Side-chain swaps in a nanobody against a DUF465 protein

The target, a DUF465 domain-containing protein from the Terrabacteria group: MAKRLISLRELDGIEGLIEHHLKLQERIEALEAEAAQFDVPAQDALELSYKANRLKNDLAATLEHLLARVGR

The starting binder, a nanobody of 126 residues: QVQLVESGGGLVQAGGSLRLSCAVSGRTFGILLMGWFRQAPGKEREFVATIITFTGGTLYADSVKGRFTISRDTAKNMVFLQMNSLKIEDTALYYCAVLRLVGGSGGSPRLPVVYWGQGTQVTVSS

In silico complex, binder last:
């Protein structure tokens, strides 16, 4: 693992966006993992994937905002 | 665990172009940010470009902006780096990376690389 990290000093003071991102990234990961499980019926997997994609859409503007802050 | 395999490196003359590829496999759930980093001889590993995997939004290091383009193919689980107008200073080992936001509670938020590829060598000659 690389020891050098991208600086996030620009993210201080936007704690609400960071908390929102952290919550959603965990939930998206869990939904996608559940949808991929071997014994999940296909219709249930589609619904889980749809929900994960809806959460990504909710997160899209936040991620673009975070990246713009890091790039400055 | 996630595996990243880079390809497309090689020797190219200054002013030339290369396209790097990164194949992503394994438990690829919740991957929202990917990027490219590079390490030149005697220097620290540095950021090159990142992409939001599901929107395509991008960010570039100033040194490569306008010359390099990061892109993705979601259906194939691949990320690319198109490198144009290559300079001798672009010579480096190029790494594909997955980034993940961490922190918040009790510590400063950080955006570490959580998975690295093994790298592909790019050598630009005069």
């Amino acid at each position: 693992m690389a020891k050098r990290l991208i600086s996030l000093r620009e993210l201080d003071g936007i704690e609400g966006l960071i908390e929102h991102h952290l919550k959603l990234q965990e939930r998206i990961e869990a939904l996608e993992a559940e949808a991929a499980q071997f014994d999940v019926p296909a219709q249930d997997a589609l619904e889980l994937s749809y929900k994960a994609n809806r959460l990504k859409n909710d997160l899209a503007a936040t991620l673009e905002h975070l990246l713009a802050r890091v790039g400055r | 665990q996630v595996q990243l395999v880079e390809s497309g490196g090689g020797l190219v003359q200054a002013g030339g172009s290369l396209r790097l590829s990164c194949a992503v496999s394994g438990r690829t759930f919740g991957i929202l940010l990917m990027g490219w980093f590079r390490q030149a001889p005697g220097k620290e590993r540095e950021f090159v470009a990142t992409i939001i995997t599901f929107t395509g939004g991008t960010l570039y290091a100033d040194s490569v902006k306008g010359r390099f383009t990061i892109s993705r193919d979601t259906a194939k689980n691949m990320v690319f780096l198109q490198m144009n107008s290559l300079k001798i200073e672009d010579t480096a080992l190029y790494y594909c990376a997955v980034l993940r936001l961490v922190g918040g509670s009790g510590g400063s938020p950080r955006l570490p690389v959580v998975y690295w590829g093994q790298g592909t060598q790019v050598t630009v000659s005069s």

Residues are numbered sequentially along each chain, without an antibody numbering scheme. Every structure and binding effect described here is predicted by computation, and none has been measured.

The starting binder meets two largely helical stretches of the target. Along one, its CDR3 loop touches I18, H21, L22, Q25 and E29, while CDR1 reaches from Q25 to A36. Along the other, CDR1 and CDR2 cover K56, A60, L63, E64, L67 and G71. Each variant is built on the running best and compared with it. Swaps always name binder residues.

The first variant is L32K/T50I/F54E. In CDR1, L32 lies against target Q25 and K56; in CDR2, T50 touches target L67, and F54 covers K56, A60 and L63. The variant scores far below the starting design, and no reliable complex emerges. Putting charges in place of two nonpolar contact residues is a plausible cause, though the swaps cannot be separated.

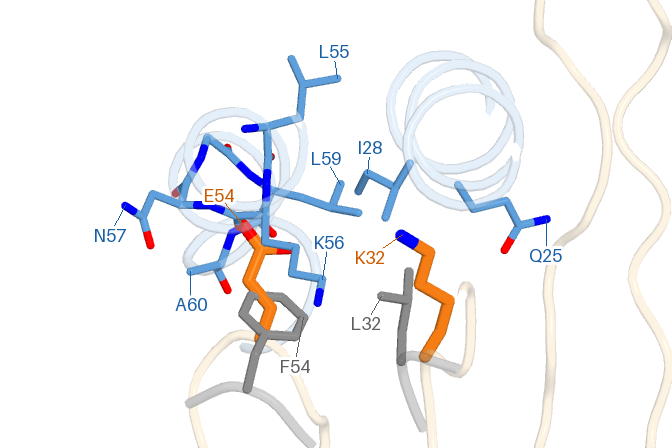
L32K and F54E overlaid on the earlier pose near target Q25, K56 and A60, with old side chains gray, new ones orange and target residues blue. The close-ups each come from a single predicted structure, whose polar contacts are dashed; the description keeps to bonds found in a majority of the models.

In R27K/T50R/L101H, the CDR1 residue being replaced only grazes target A33, and T50 touches L67. L101, in CDR3, rests on target I18, H21 and L22 and makes a backbone hydrogen bond to Q25. The predicted loss is large, leaving the binder's placement uncertain. Arginine and histidine probably suit these leucine-rich surfaces poorly.

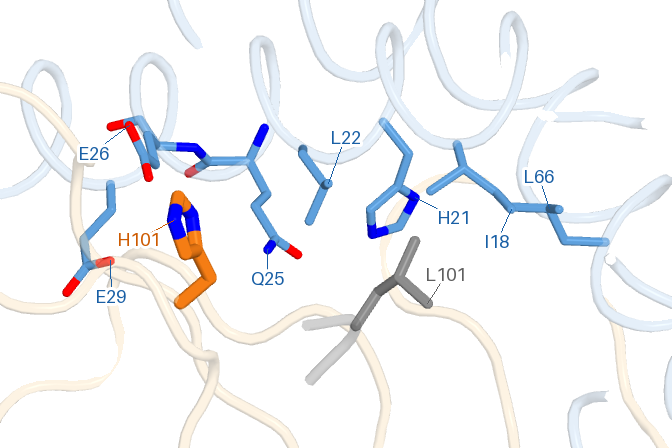
L101H overlaid on the earlier pose, with target I18, H21, L22 and Q25.

L99N changes a CDR3 leucine that has no consistent contact with the target. The swap is predicted to be severely damaging, and the model finds no dependable binding arrangement. The contacts do not explain this; the leucine may support the shape of its own loop.

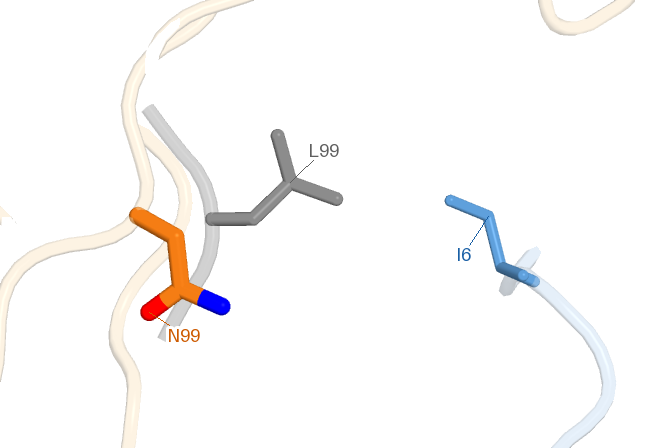
L99N overlaid on the earlier pose beside target I6.

L32F/F54L/L101I exchanges nonpolar residues in all three loops: L32 by target Q25 and K56, F54 over K56, A60 and L63, and L101 on the patch around I18. The modelled interface improves, and this variant becomes the running best. F32 meets target K56 and L59, L54 keeps K56 and A60, and I101 touches I18, H21 and L66, without the backbone bond to Q25. Binder R100 now hydrogen-bonds to target Q25 and binder P109 reaches L8, while binder F29 and G30 give up contacts around E32 to A36. Redistributing nonpolar bulk may give a closer fit, but no single swap can take the credit.

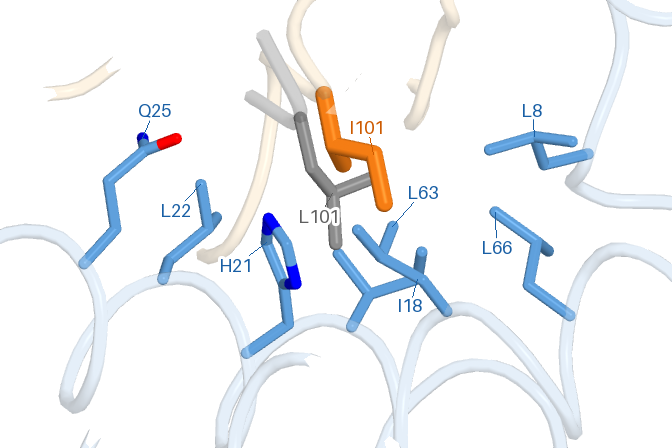
L101I among target I18, H21, L22 and L66.

L59F enlarges a CDR2 leucine that sits against target L67 and V70. Predicted affinity is much lower, and the complex cannot be modelled with confidence. Both side chains are hydrophobic, so the likely difficulty is shape: a rigid ring may not fit where the leucine does.

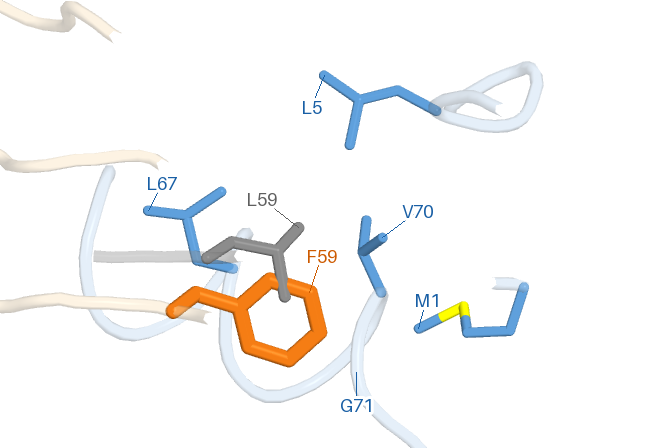
L59F near target L67, V70 and G71.

F32L/L54E restores the original leucine where F32 touches target K56 and L59, and puts an acid where L54 touches K56 and A60. It scores far below the running best, with no trustworthy pose. Leucine at 32 is compatible with the starting complex, so suspicion leans toward the glutamate. Any attraction to target K56 may not repay the cost of burying a charge.

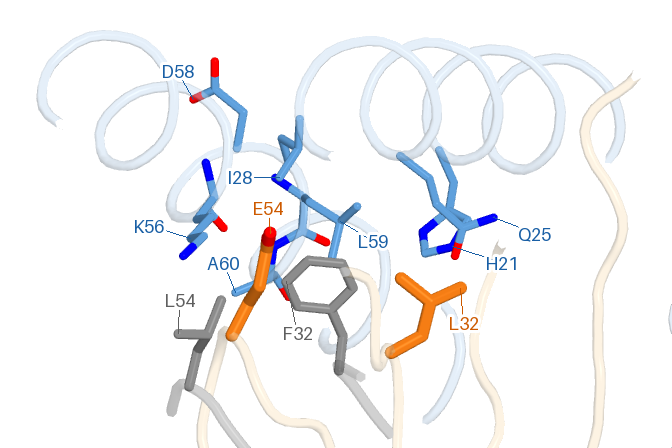
F32L and L54E overlaid on the earlier pose, with target K56, L59 and A60.

L54R places the opposite charge over target K56 and A60, with no other swap. The result is a large predicted loss and an unsettled binding mode. Repulsion from K56 could contribute, but both glutamate variants also fare badly, so the simpler inference is that this position needs nonpolar packing.

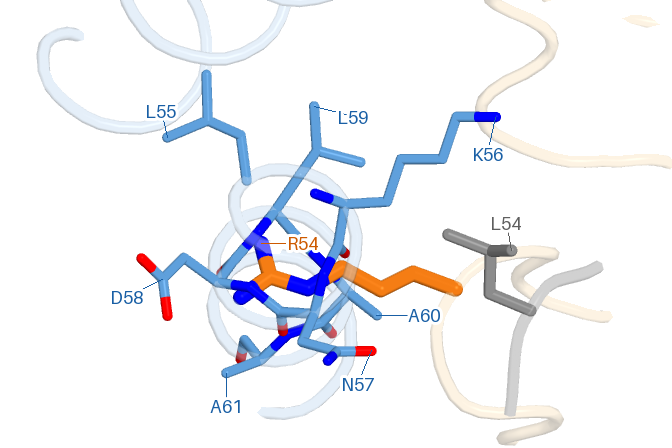
L54R overlaid on the earlier pose near target K56, N57 and A60.

G30I/I52D alters a CDR1 glycine that has no lasting target contact and a CDR2 isoleucine lying across target L63, E64 and L67. The modelled interface deteriorates sharply, and no convincing complex remains. Aspartate would bring a negative charge between two leucines and next to a glutamate, although the branched residue at 30 could also strain its loop.

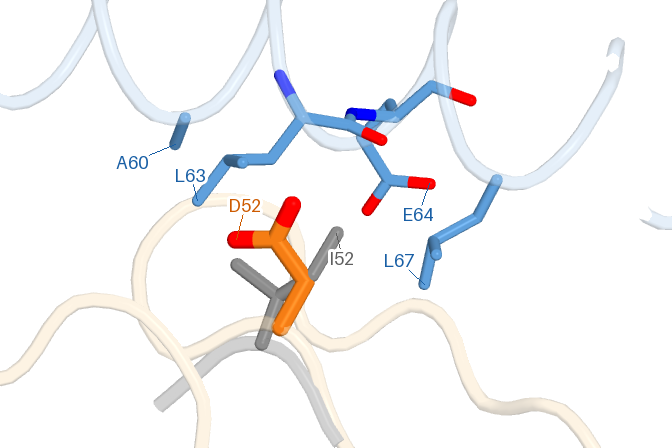
I52D overlaid on the earlier pose against target L63, E64 and L67.

G30S gives that same uncontacted glycine a small polar side chain. The swap is predicted to be advantageous and is carried forward. S30 only brushes target E29, while binder L33 regains contact with target L63. So light a touch hardly explains the gain; serine, being less flexible than glycine, may steady CDR1.

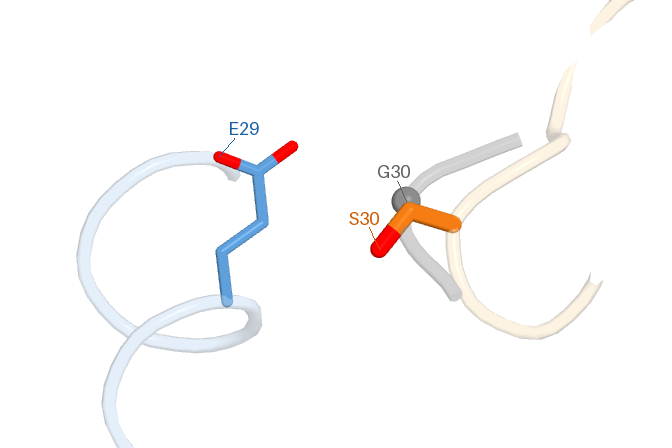
G30S beside target E29.

The next variant is T55K/G57L/I101Y. In CDR2, T55 touches and hydrogen-bonds to target E64, and G57 skims E64 and L67; I101 now sits among target I18, H21, L22 and L66. Predicted affinity is far lower, without a well-defined complex. All three replacements are larger, so crowding is a reasonable guess, but its source is unresolved.

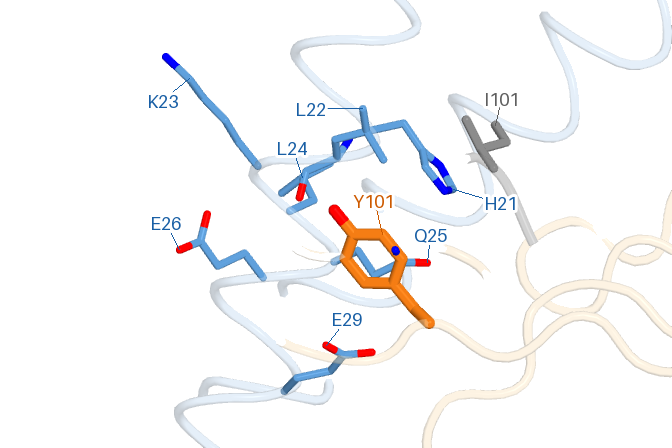
I101Y overlaid on the earlier pose near target H21, L22 and Q25.

I52T keeps a branched side chain over target L63, E64 and L67 but makes it smaller and more polar. The variant scores far below the running best and has no dependable pose. This single swap suggests that the target leucines need full hydrocarbon cover, which the earlier aspartate would not supply either.

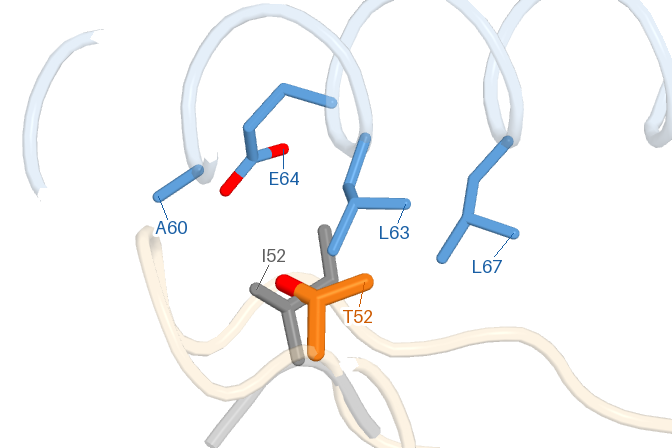
I52T overlaid on the earlier pose, with target A60, L63, E64 and L67.

L33F/S108N changes the CDR1 leucine on target L63 and a CDR3 serine that hydrogen-bonds to target R9. The pair is predicted to be strongly damaging. The binder shifts: F33 reaches both L63 and L67, while N108 loses the R9 bond and only grazes I18 and R69. Some new contacts form in CDR1 and CDR2, but binder L59, I101 and P109 lose target V70, I18 and L8, respectively. The larger ring may push the binder out of register, or the lost bond may loosen CDR3.

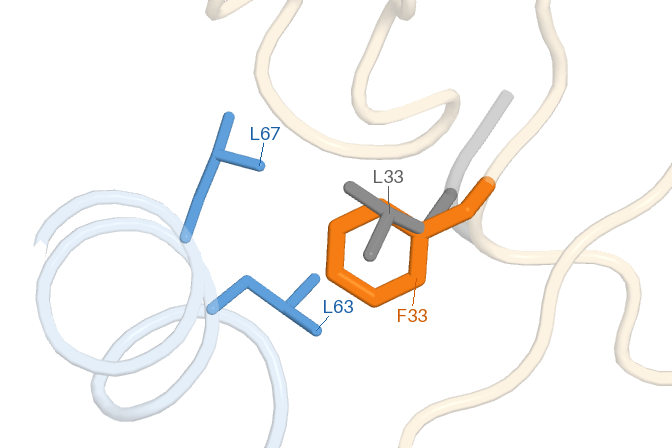
L33F against target L63 and L67.

T55K/G104Y replaces the threonine bonded to target E64 and a CDR3 glycine with no regular contact. Predicted affinity is lower. In a shifted pose, K55 touches target A60 and E64 without the hydrogen bond, and Y104 lies against E15, I18 and E19, hydrogen-bonding to the last. Meanwhile binder L33, L59 and I101 lose target L63, L67 and I18. The added contacts apparently fail to make up for disturbing the hydrophobic center.

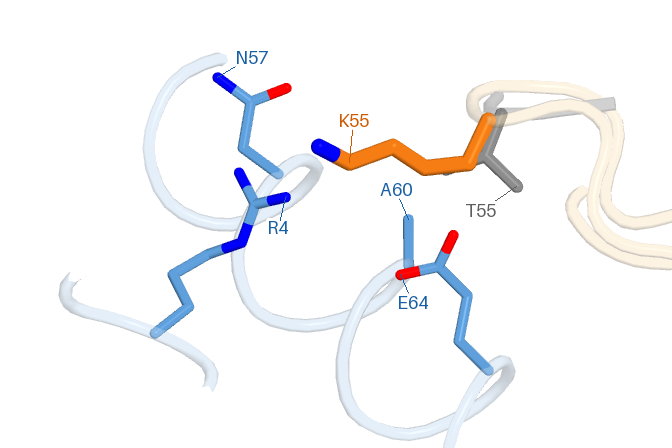
T55K near target N57, A60 and E64.

S30N/L33M/L59D alters the serine brushing target E29, the leucine on L63, and the leucine on L67 and V70. The predicted loss is large, and the binder has no clear placement. An aspartate facing two nonpolar side chains is the most obvious mismatch, though the other swaps may contribute.

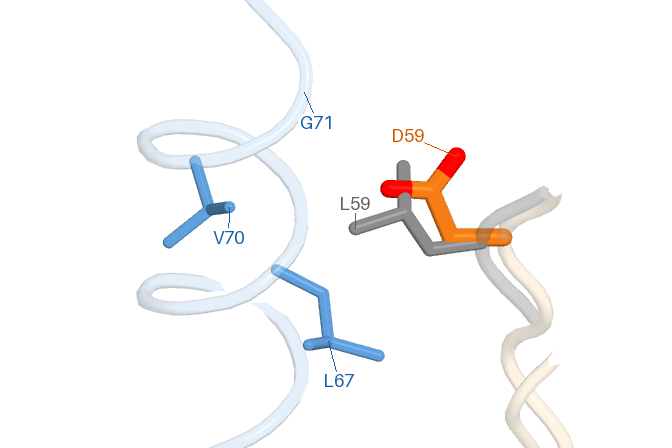
L59D overlaid on the earlier pose by target L67, V70 and G71.

I101L/R110S returns leucine to the patch of target I18, H21, L22 and L66 and shortens a CDR3 arginine that leans on target L5. The variant scores above the running best and takes its place. L101 keeps the same partners, and S110 lightly touches L5, I6 and L8. Binder F47 and T50 gain target I6, and L54 gains N57. Removing a long charged side chain may let the target's N-terminal strand settle closer, though the leucine could also be responsible.

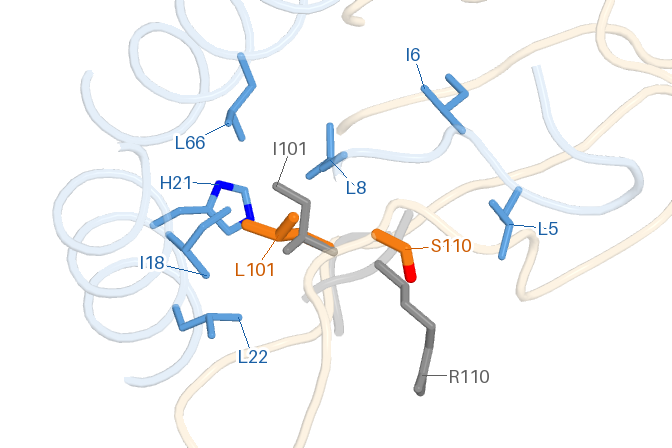
I101L and R110S, with target L5, I6, L8, I18, H21, L22 and L66.

T55L/T58I replaces two CDR2 threonines, the first hydrogen-bonded to target E64 and the second in faint contact with L67. Predicted affinity is much lower, and the pose becomes unreliable. Leucine cannot donate the side-chain bond to E64, which the lysine variant also lost, so extra hydrophobicity may be misplaced here.

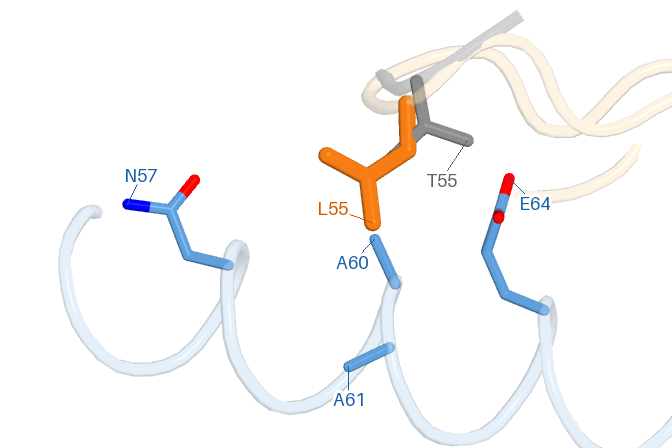
T55L near target N57, A60, A61 and E64.

R100H/L101N changes neighbors in CDR3: R100 forms a salt bridge with target E29, and L101 covers I18, H21, L22 and L66. The modelled interface deteriorates badly, with no credible complex. Histidine is shorter than arginine and mostly uncharged, and asparagine is polar, so both interactions are probably weakened.

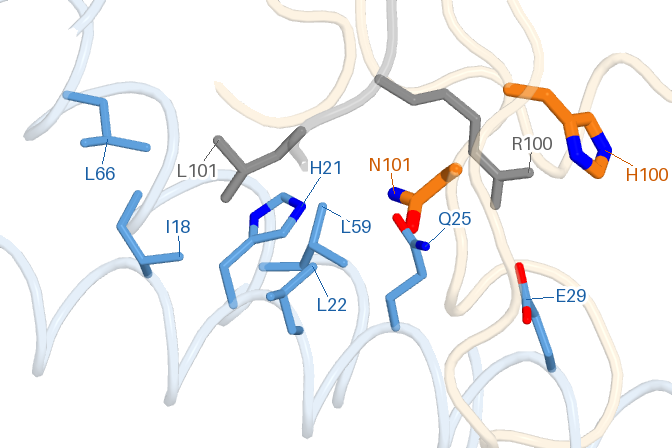
R100H and L101N overlaid on the earlier pose, with target I18, L22, E29 and L66.

In F29L/R100I/V113E, the outgoing F29 touches target E32 and bonds through its backbone to K56, R100 pairs with E29, and V113 makes a backbone hydrogen bond with R4. The variant scores far below the running best. It adopts a different pose, in which L29 and I100 have no consistent contacts and E113 only grazes target K3 and I6. Losing several widely spaced anchors together probably frees the binder to move.

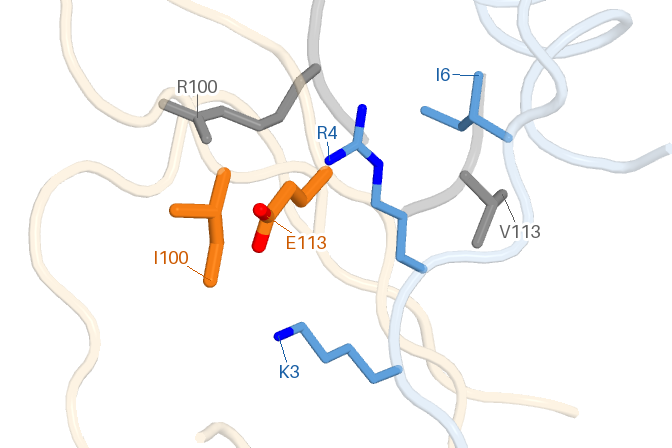
R100I and V113E with target K3, R4 and I6, the old binder overlaid on the new pose.

The best design overall is the one produced by I101L/R110S. It differs from the start by G30S/L32F/F54L/R110S, position 101 having returned to leucine. It scores far above the starting design, and its interface is modelled with confidence.

Its sequence is: QVQLVESGGGLVQAGGSLRLSCAVSGRTFSIFLMGWFRQAPGKEREFVATIITLTGGTLYADSVKGRFTISRDTAKNMVFLQMNSLKIEDTALYYCAVLRLVGGSGGSPSLPVVYWGQGTQVTVSS

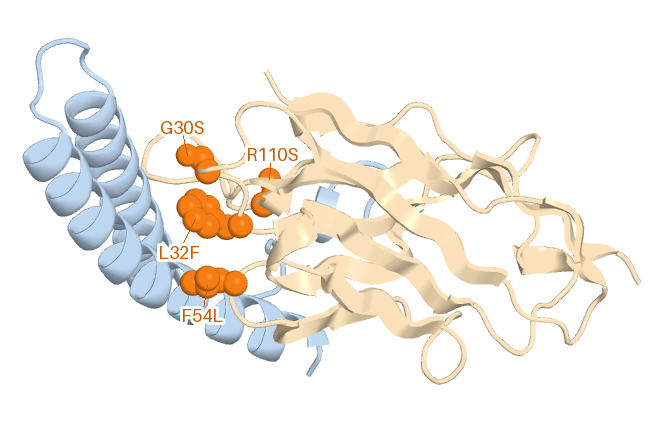
The final complex, with the target pale blue, the binder pale orange and side chains that differ from the start as orange spheres.

For this target, the predictions favor closely fitted nonpolar side chains over the helices. Binder L33, I52 and L59 cover target L63, L67 and V70; F32 and L54 flank target K56; and leucine or isoleucine at 101 fills the patch of I18, H21, L22 and L66. Single swaps give the firmest evidence, favoring isoleucine over threonine at 52, leucine over arginine at 54, leucine over phenylalanine at 59, leucine over asparagine at 99, and serine over glycine at 30.

Around this center, the best models keep binder R100 paired with target E29 and binder T55 bonded to E64, though neither is tested alone. They also hold the target's N-terminal segment, through backbone bonds from binder L111 and V113 to I6 and R4, and through packing by F37, F47, T50, L99, P109 and W116, with a small serine at 110. The predictions disfavor charged or polar replacements at the nonpolar contacts, loss of the polar anchors, and added bulk that wins new contacts while displacing the existing ones.